# Designing a nanobody against a nuclear transport factor 2 family protein

The target is a nuclear transport factor 2 family protein from Betaproteobacteria.

Target sequence: MPSPEQVVQAQLDAYNARDLDALLACYAADACMYAYPATLVAQGHAAIRERMRLRFAEPDLHAELRRRVVLGEVVIDDEIVTRNFPEGRGTQAMTMIYRVADGRIIDASVIAGTPVLDER

Starting nanobody, numbered sequentially along its chain: EVQLVESGGGTVQPGGSLRLSCEVSGTTKSIILSGWDRQAPGKQRELVATINYLGGTDYADSVKGRFAISRDKDKNTVYLEMNNLKPEDTAVYYCDVVLEERSGVFLEHSWGQGTQVTVSS

The predicted pose of the binder on its target:
């Protein structure tokens, strides 16, 4: 059974590969995604898939891991994400808080920074 | 409050054409996905066409080659050009948008009131 860190790393790799099936395999069937602290934004594979399908259409999408903290079954990833925003290409700092049980992500909480658009 | 206003429906003969329009107003959020659904009497609502903000389109098999979706970013308007219309295209057509606030964390789905398309045999 993969460790919490291994599960979260596999999720990041799938995200950067735009691999929806591999990404969903990292999540429990009833997993929840929240806007920090507790506002539900997606629940279950169908909702997570739809959300990620929209994101994966972005040609420059890439999440760079800056720092990871592992505390038992909680993994916290501090990322810089390159995005194709409707206003243009840019970057956004993101903190992700994952809770892992039985080799699957059961909760993911998002703290989103303010997007910074590229000059070009 | 977000408002979606559909127009362009009506009655045409088989083989005719119509152009549906959907104007989106009352929001500062970005439209990341736009589309049209339809519902015929006694049938389930079905997806007809979508267009994302990057220009990618998708169509139901039943309308490929006959319908074209497009948008005008300056007017926040989504269009559906419907050509070679058939009686089975008779339905209420609903505009559908997905709105994204700046952070990308919150998504909002919104639908219009619908516009009737009737293709008389």
């Amino acid at each position: 059974m993969p460790s919490p860190e291994q599960v979260v790393q596999a999720q990041l790799d799938a995200y950067n590969a735009r691999d929806l099936d591999a990404l969903l395999a990292c999540y429990a069937a009833d997993a929840c995604m929240y806007a920090y602290p507790a506002t539900l934004v997606a629940q279950g594979h169908a909702a997570i898939r739809e959300r990620m399908r929209l994101r994966f259409a972005e040609p420059d999408l890439h999440a760079e891991l800056r720092r990871r903290v592992v505390l038992g079954e909680v993994v916290i990833d501090d990322e810089i994400v390159t995005r194709n925003f409707p206003e243009g290409r840019g970057t956004q700092a993101m903190t992700m808080i994952y809770r892992v049980a039985d080799g699957r992500i059961i909760d993911a909480s998002v703290i989103a920074g303010t997007p910074v658009l590229d000059e070009r | 409050e977000v408002q979606l206003v559909e127009s362009g429906g009506g009655t045409v003969q088989p083989g005719g054409s119509l152009r549906l329009s959907c104007e989106v107003s009352g929001t500062t959020k970005s439209i990341i996905l736009s589309g049209w659904d339809r519902q015929a009497p006694g049938k389930q609502r079905e997806l007809v066409a979508t267009i994302n903000y990057l220009g990618g389109t998708d169509y139901a098999d039943s309308v490929k080659g006959r319908f074209a979706i497009s948008r005008d970013k300056d007017k926040n308007t989504v269009y559906l050009e419907m050509n070679n219309l058939k009686p089975e295209d008779t339905a209420v057509y609903y505009c559908d948008v997905v709105l994204e606030e700046r952070s990308g964390v919150f998504l909002e789905h919104s639908w219009g009131q619908g516009t009737q398309v009737t293709v008389s045999s």

All structures and outcomes here are computed predictions, untested by experiment.

1. Binder Glu100, in CDR3, forms salt bridges with target Arg55 and Arg83. How does p.Glu100Pro fare against the starting nanobody, our first reference? It is predicted to fare far worse. The binder can no longer be placed reliably on the target. Proline removes the charge that pairs with the arginines and may also distort the loop.

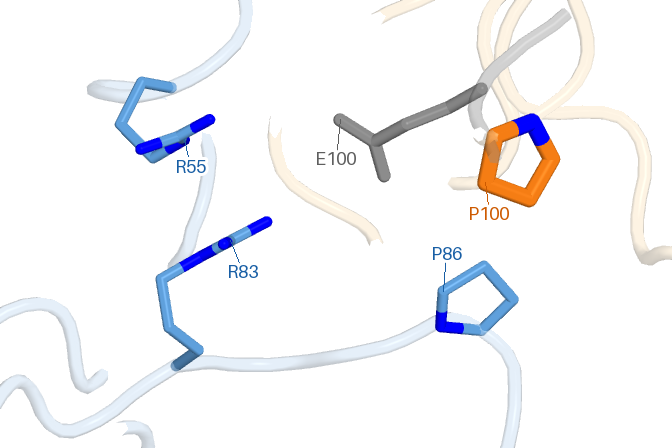
The p.Glu100Pro replacement, with the old side chain gray, the new one orange, and target Arg55, Arg83 and Pro86 blue. Throughout, dashed lines are the polar contacts of just the one model drawn; the description keeps to bonds found in a majority of the models.

2. Binder Ser30, in CDR1, rests against target Pro86 and hydrogen-bonds to Glu87. Does p.Ser30Ala push predicted affinity up or down? Neither, it seems, so the reference stays. Alanine keeps the Pro86 contact but loses the hydrogen bond, which suggests that this bond contributes little.

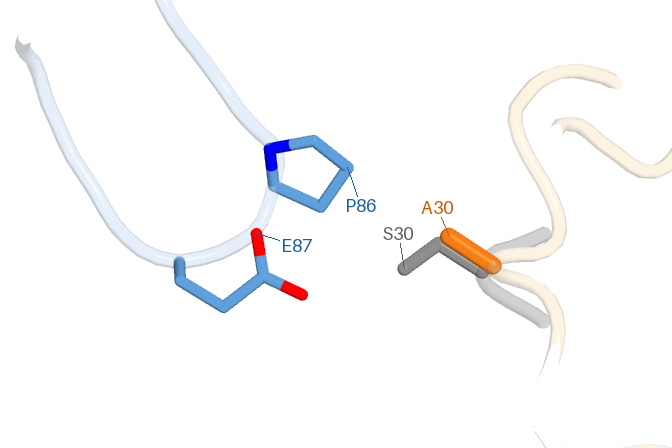
The p.Ser30Ala replacement beside target Pro86 and Glu87.

3. Binder Ile32, in CDR1, grazes target Leu54 and Pro86. Should we expect p.Ile32Glu to improve the binder? No, expect a steep decline. Glutamate brushes the same residues and target Arg55. Although new contacts form elsewhere, binder Ser30 loses its packing against target Pro86, binder Glu100 its salt bridge to Arg83, and binder Gly104 its backbone hydrogen bond to Arg55. A charge among nonpolar neighbors probably unsettles the wider interface.

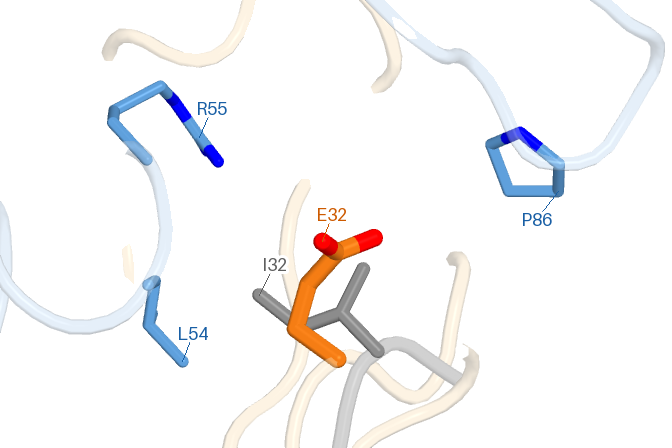
The p.Ile32Glu replacement with target Leu54, Arg55 and Pro86.

4. Binder Arg102, in CDR3, lies against target Pro115. Would p.Arg102Trp hurt the binder's grip? No, binding is predicted to hold steady, and the reference is unchanged. Tryptophan covers target Glu87 and Leu117 as well as Pro115, but the extra contact apparently adds little.

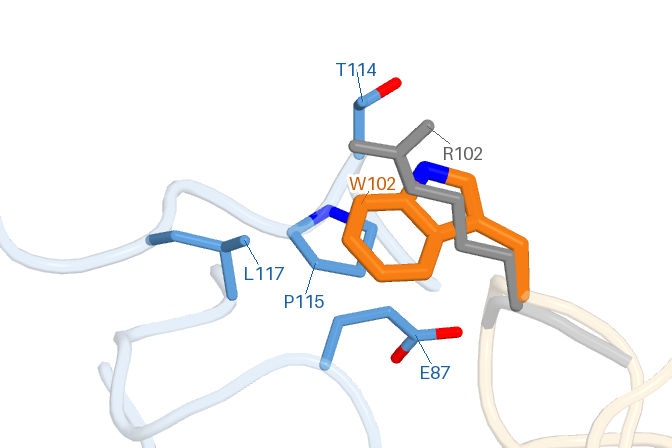
The p.Arg102Trp replacement with target Glu87, Thr114, Pro115 and Leu117.

5. Binder Tyr53, in CDR2, sits against target Asn84 and Pro86 and hydrogen-bonds to Glu58 and the Asn84 backbone. How does p.Tyr53His compare with the reference? It is predicted to fare better, and this design becomes the reference. Histidine gives up the Glu58 bond but keeps the backbone bond and the Pro86 contact, while binder Leu54 takes over the packing against Asn84. The smaller polar ring may let CDR2 settle more comfortably against this target loop.

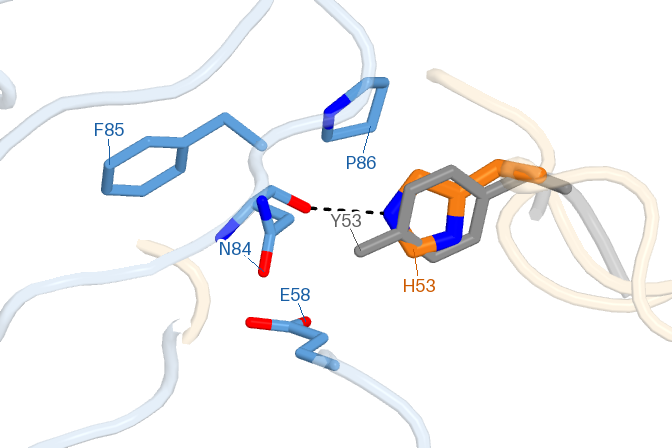
The p.Tyr53His replacement with target Glu58, Asn84, Phe85 and Pro86.

6. Binder Ser103, in CDR3, makes a backbone hydrogen bond with target Gln92. How does p.Ser103Arg fare? Far worse, according to the prediction. The bond disappears, and arginine only skims target Gln92 and Pro115. Its long, charged side chain probably fits poorly here and pulls the backbone out of position.

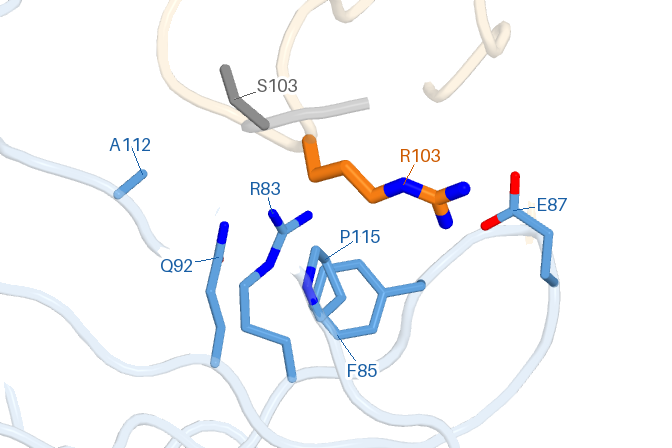
The p.Ser103Arg replacement amid target residues including Arg83, Gln92 and Pro115.

7. Binder Leu33, in CDR1, leans on Leu54 in a target helix. Does p.Leu33Phe move predicted affinity up or down? Down. Phenylalanine touches target Arg53 as well as Leu54, while binder Leu54 gains contact with target Pro59 and binder Val98 with target Leu54. These added contacts do not explain the decline.

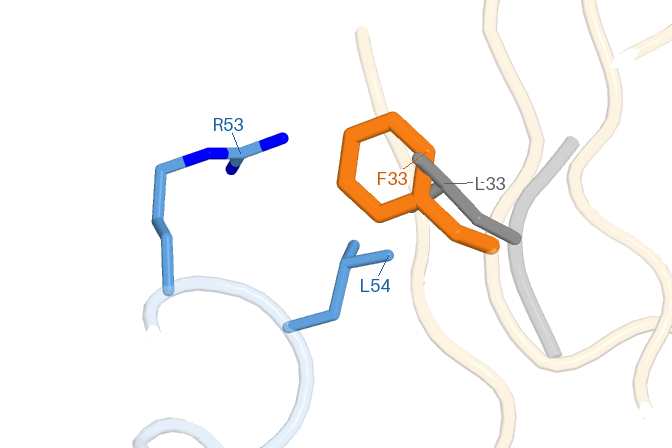
The p.Leu33Phe replacement beside target Arg53 and Leu54.

8. Binder His53 hydrogen-bonds to the backbone of target Asn84 and rests on Pro86. If we introduce p.His53Thr, should we expect an improvement? No, expect a large decline. No dependable bound arrangement emerges. Threonine is short and branched, so it may be unable to span a gap that both histidine and tyrosine bridge.

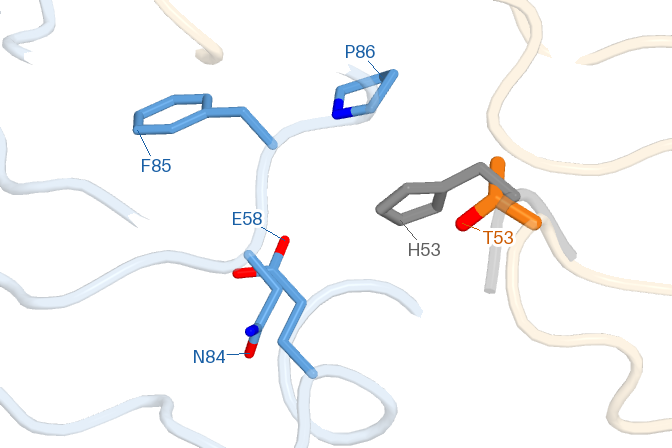
The p.His53Thr replacement with target Glu58, Asn84, Phe85 and Pro86.

9. In the reference, binder Leu33 still lies against target Leu54. Would p.Leu33Glu loosen the binder's hold? No, it is predicted to tighten it, and this design, which also carries His53, becomes the reference. Glutamate keeps the Leu54 contact and adds a salt bridge to target Arg53. That pairing, which neither leucine nor phenylalanine can offer, seems to outweigh the like charge of nearby target Glu50.

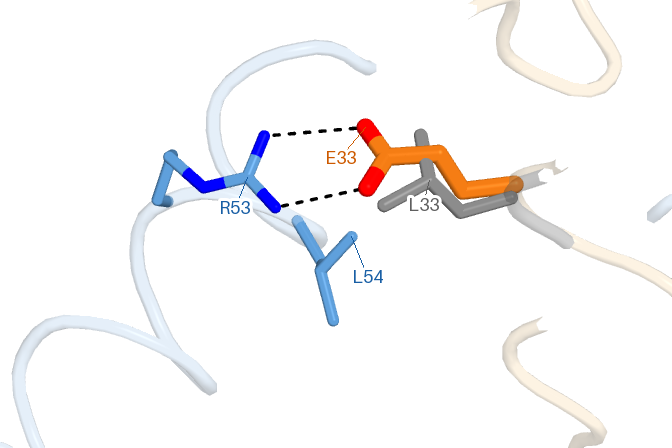
The p.Leu33Glu replacement beside target Arg53 and Leu54.

10. Binder Ser30 touches target Pro86 and hydrogen-bonds to Glu87. Could p.Ser30Thr weaken the interaction? Yes, weaker binding is predicted. Threonine keeps the Pro86 contact without the hydrogen bond, and binder Ile32, which sits against Pro86 in the current reference, loses that packing. Since alanine sheds the bond harmlessly in the starting nanobody, the added bulk is the likelier cause.

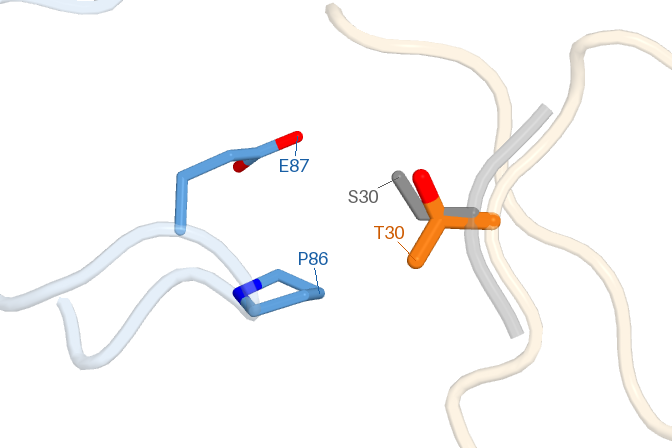
The p.Ser30Thr replacement beside target Pro86 and Glu87.

11. Binder Glu108, in CDR3, has no lasting contact with the target. How does p.Glu108Gln compare with the reference? It is predicted to fare about equally and is not kept. Glutamine also stays free of the target, so the charge here probably matters little to the interface.

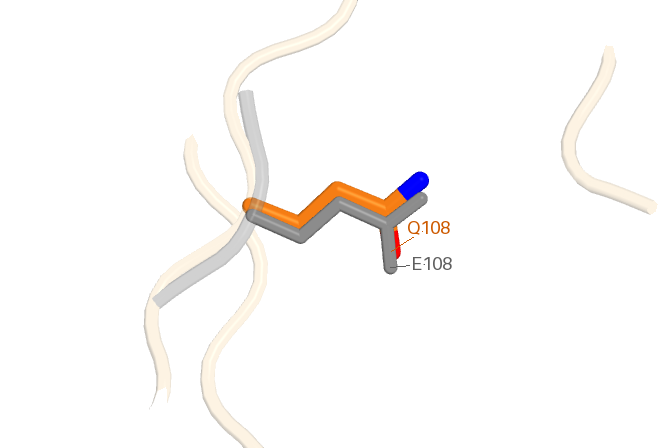
The p.Glu108Gln replacement, with no target residue near enough to draw.

12. Binder Gly104, in CDR3, hydrogen-bonds through its backbone to target Arg55. Does p.Gly104Leu send predicted affinity up or down? Sharply down. Leucine loses that bond and merely grazes target Ala35. Binder Ser103 loses its bond to target Gln92 and binder Val105 its contact with Ala35, although binder Arg102 picks up a salt bridge to target Glu87 and a backbone bond to Gln92. The loop probably needs glycine's small size or flexibility to seat itself.

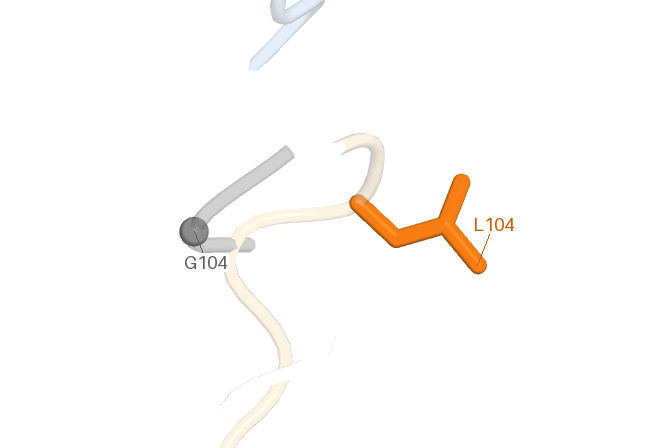
The p.Gly104Leu replacement, with the old binder overlaid on the new pose and no target residue near enough to draw.

13. Binder Arg102 only brushes target Pro115 in the current reference. Should we expect p.Arg102Leu to help? No, expect no meaningful change, so arginine stays. Leucine sits more fully against Pro115, but as with tryptophan, nonpolar contact here seems to bring no net benefit.

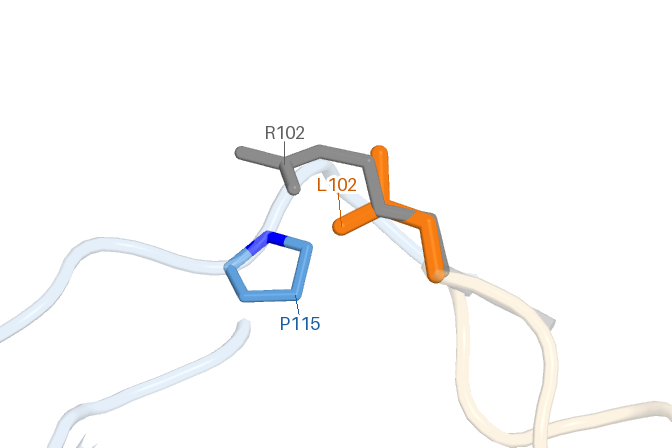
The p.Arg102Leu replacement beside target Pro115.

14. Binder Leu107, in CDR3, lightly touches Arg51 and Leu54 on the target helix. Would p.Leu107Tyr hurt the binder's grip? Yes, it is predicted to weaken binding. Yet tyrosine presses against both residues and hydrogen-bonds to target Arg55, and binder His109 gains contact with target Glu50. The contacts alone do not account for this result.

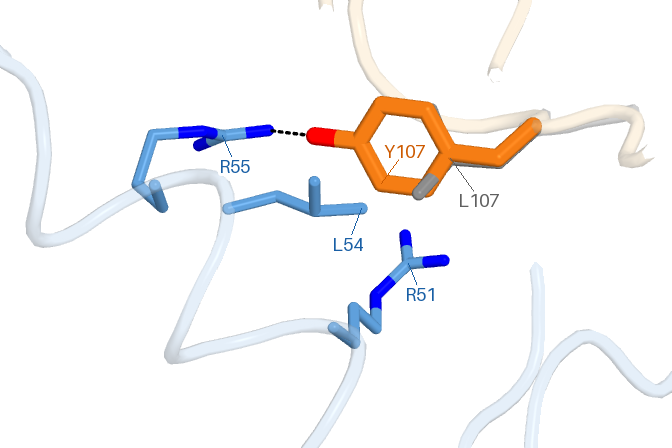
The p.Leu107Tyr replacement with target Arg51, Leu54 and Arg55.

15. Binder Arg102 still makes only glancing contact with target Pro115. Could p.Arg102Tyr weaken the interaction? That is unlikely: predicted binding stays similar, and the reference stands. Tyrosine lies against Pro115. With charged, aliphatic and aromatic side chains all faring alike, this position appears permissive.

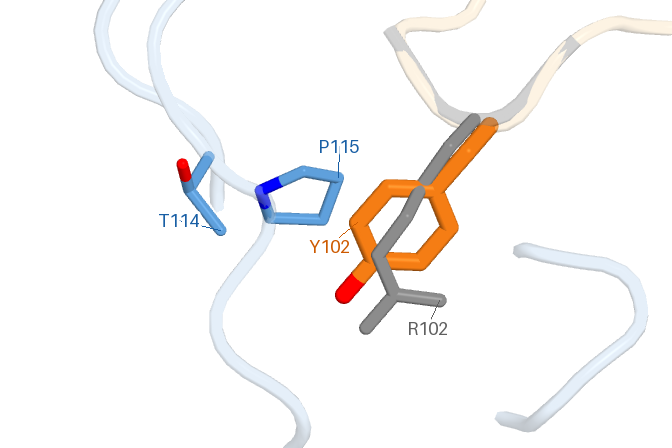
The p.Arg102Tyr replacement beside target Thr114 and Pro115.

16. Binder Ser30 retains its contact with target Pro86 and its hydrogen bond to Glu87. How does p.Ser30Met fare against the reference? It is predicted to fare worse. Methionine touches Pro86 but loses the bond, and binder Ile32 loses its packing against Pro86, while binder Arg102 gains a salt bridge to target Glu87. As with threonine, a larger side chain may keep Ile32 from settling on the target.

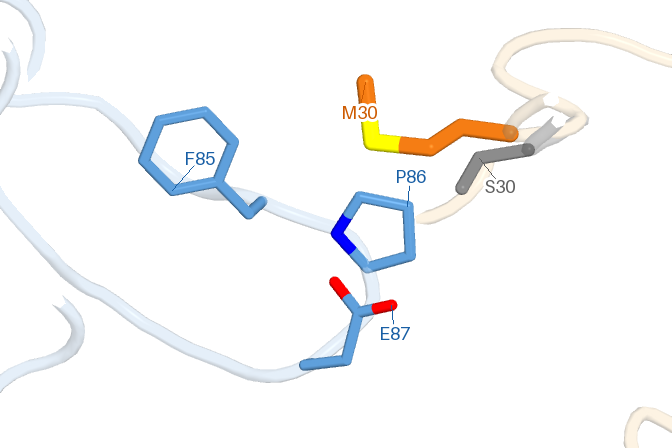
The p.Ser30Met replacement with target Phe85, Pro86 and Glu87.

The best design overall is design 9, which carries p.Tyr53His and p.Leu33Glu. It is predicted to bind far better than the starting nanobody, and its interface is modelled with confidence.

Final sequence: EVQLVESGGGTVQPGGSLRLSCEVSGTTKSIIESGWDRQAPGKQRELVATINHLGGTDYADSVKGRFAISRDKDKNTVYLEMNNLKPEDTAVYYCDVVLEERSGVFLEHSWGQGTQVTVSS

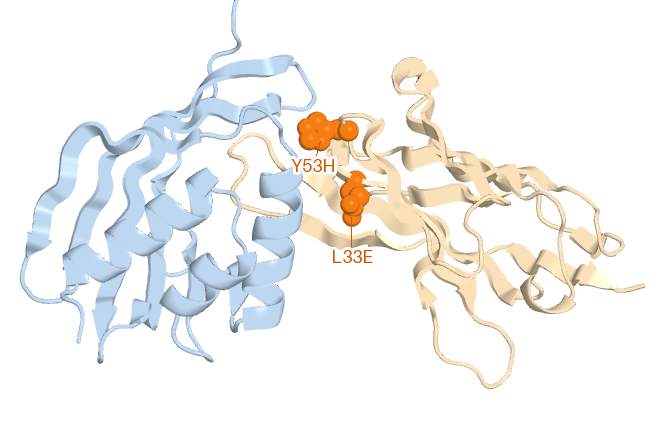
The final complex, with the target pale blue, the binder pale orange, and binder Glu33 and His53 as orange spheres.

What does this target want from a binder? In CDR1, the predictions favor glutamate at binder position 33, where it pairs with target Arg53 while resting on Leu54. They also favor a small residue at 30 and nonpolar isoleucine at 32, both against target Pro86. In CDR2, they prefer histidine to tyrosine at 53 for reaching the target's Asn84 backbone, with binder Leu54 alongside, touching target Glu58 and Asn84.

In CDR3, the predictions favor keeping acidic Glu100 for target Arg55 and Arg83, and small Ser103 and Gly104 for their backbone bonds to target Gln92 and Arg55. Binder Val105 and Phe106 supply nonpolar contact with the target's strands at Ala35, Thr39, Val41 and Val110, though no design tests them. Binder positions 102 and 108 tolerate the replacements tried, without gain.

The binder residues that the predictions most disfavor are proline at 100, glutamate at 32, threonine at 53, and bulky side chains at 103 or 104. Less severely, they disfavor larger residues at 30 and the aromatic rings tried at 33 and 107, even though those rings touch more of the target.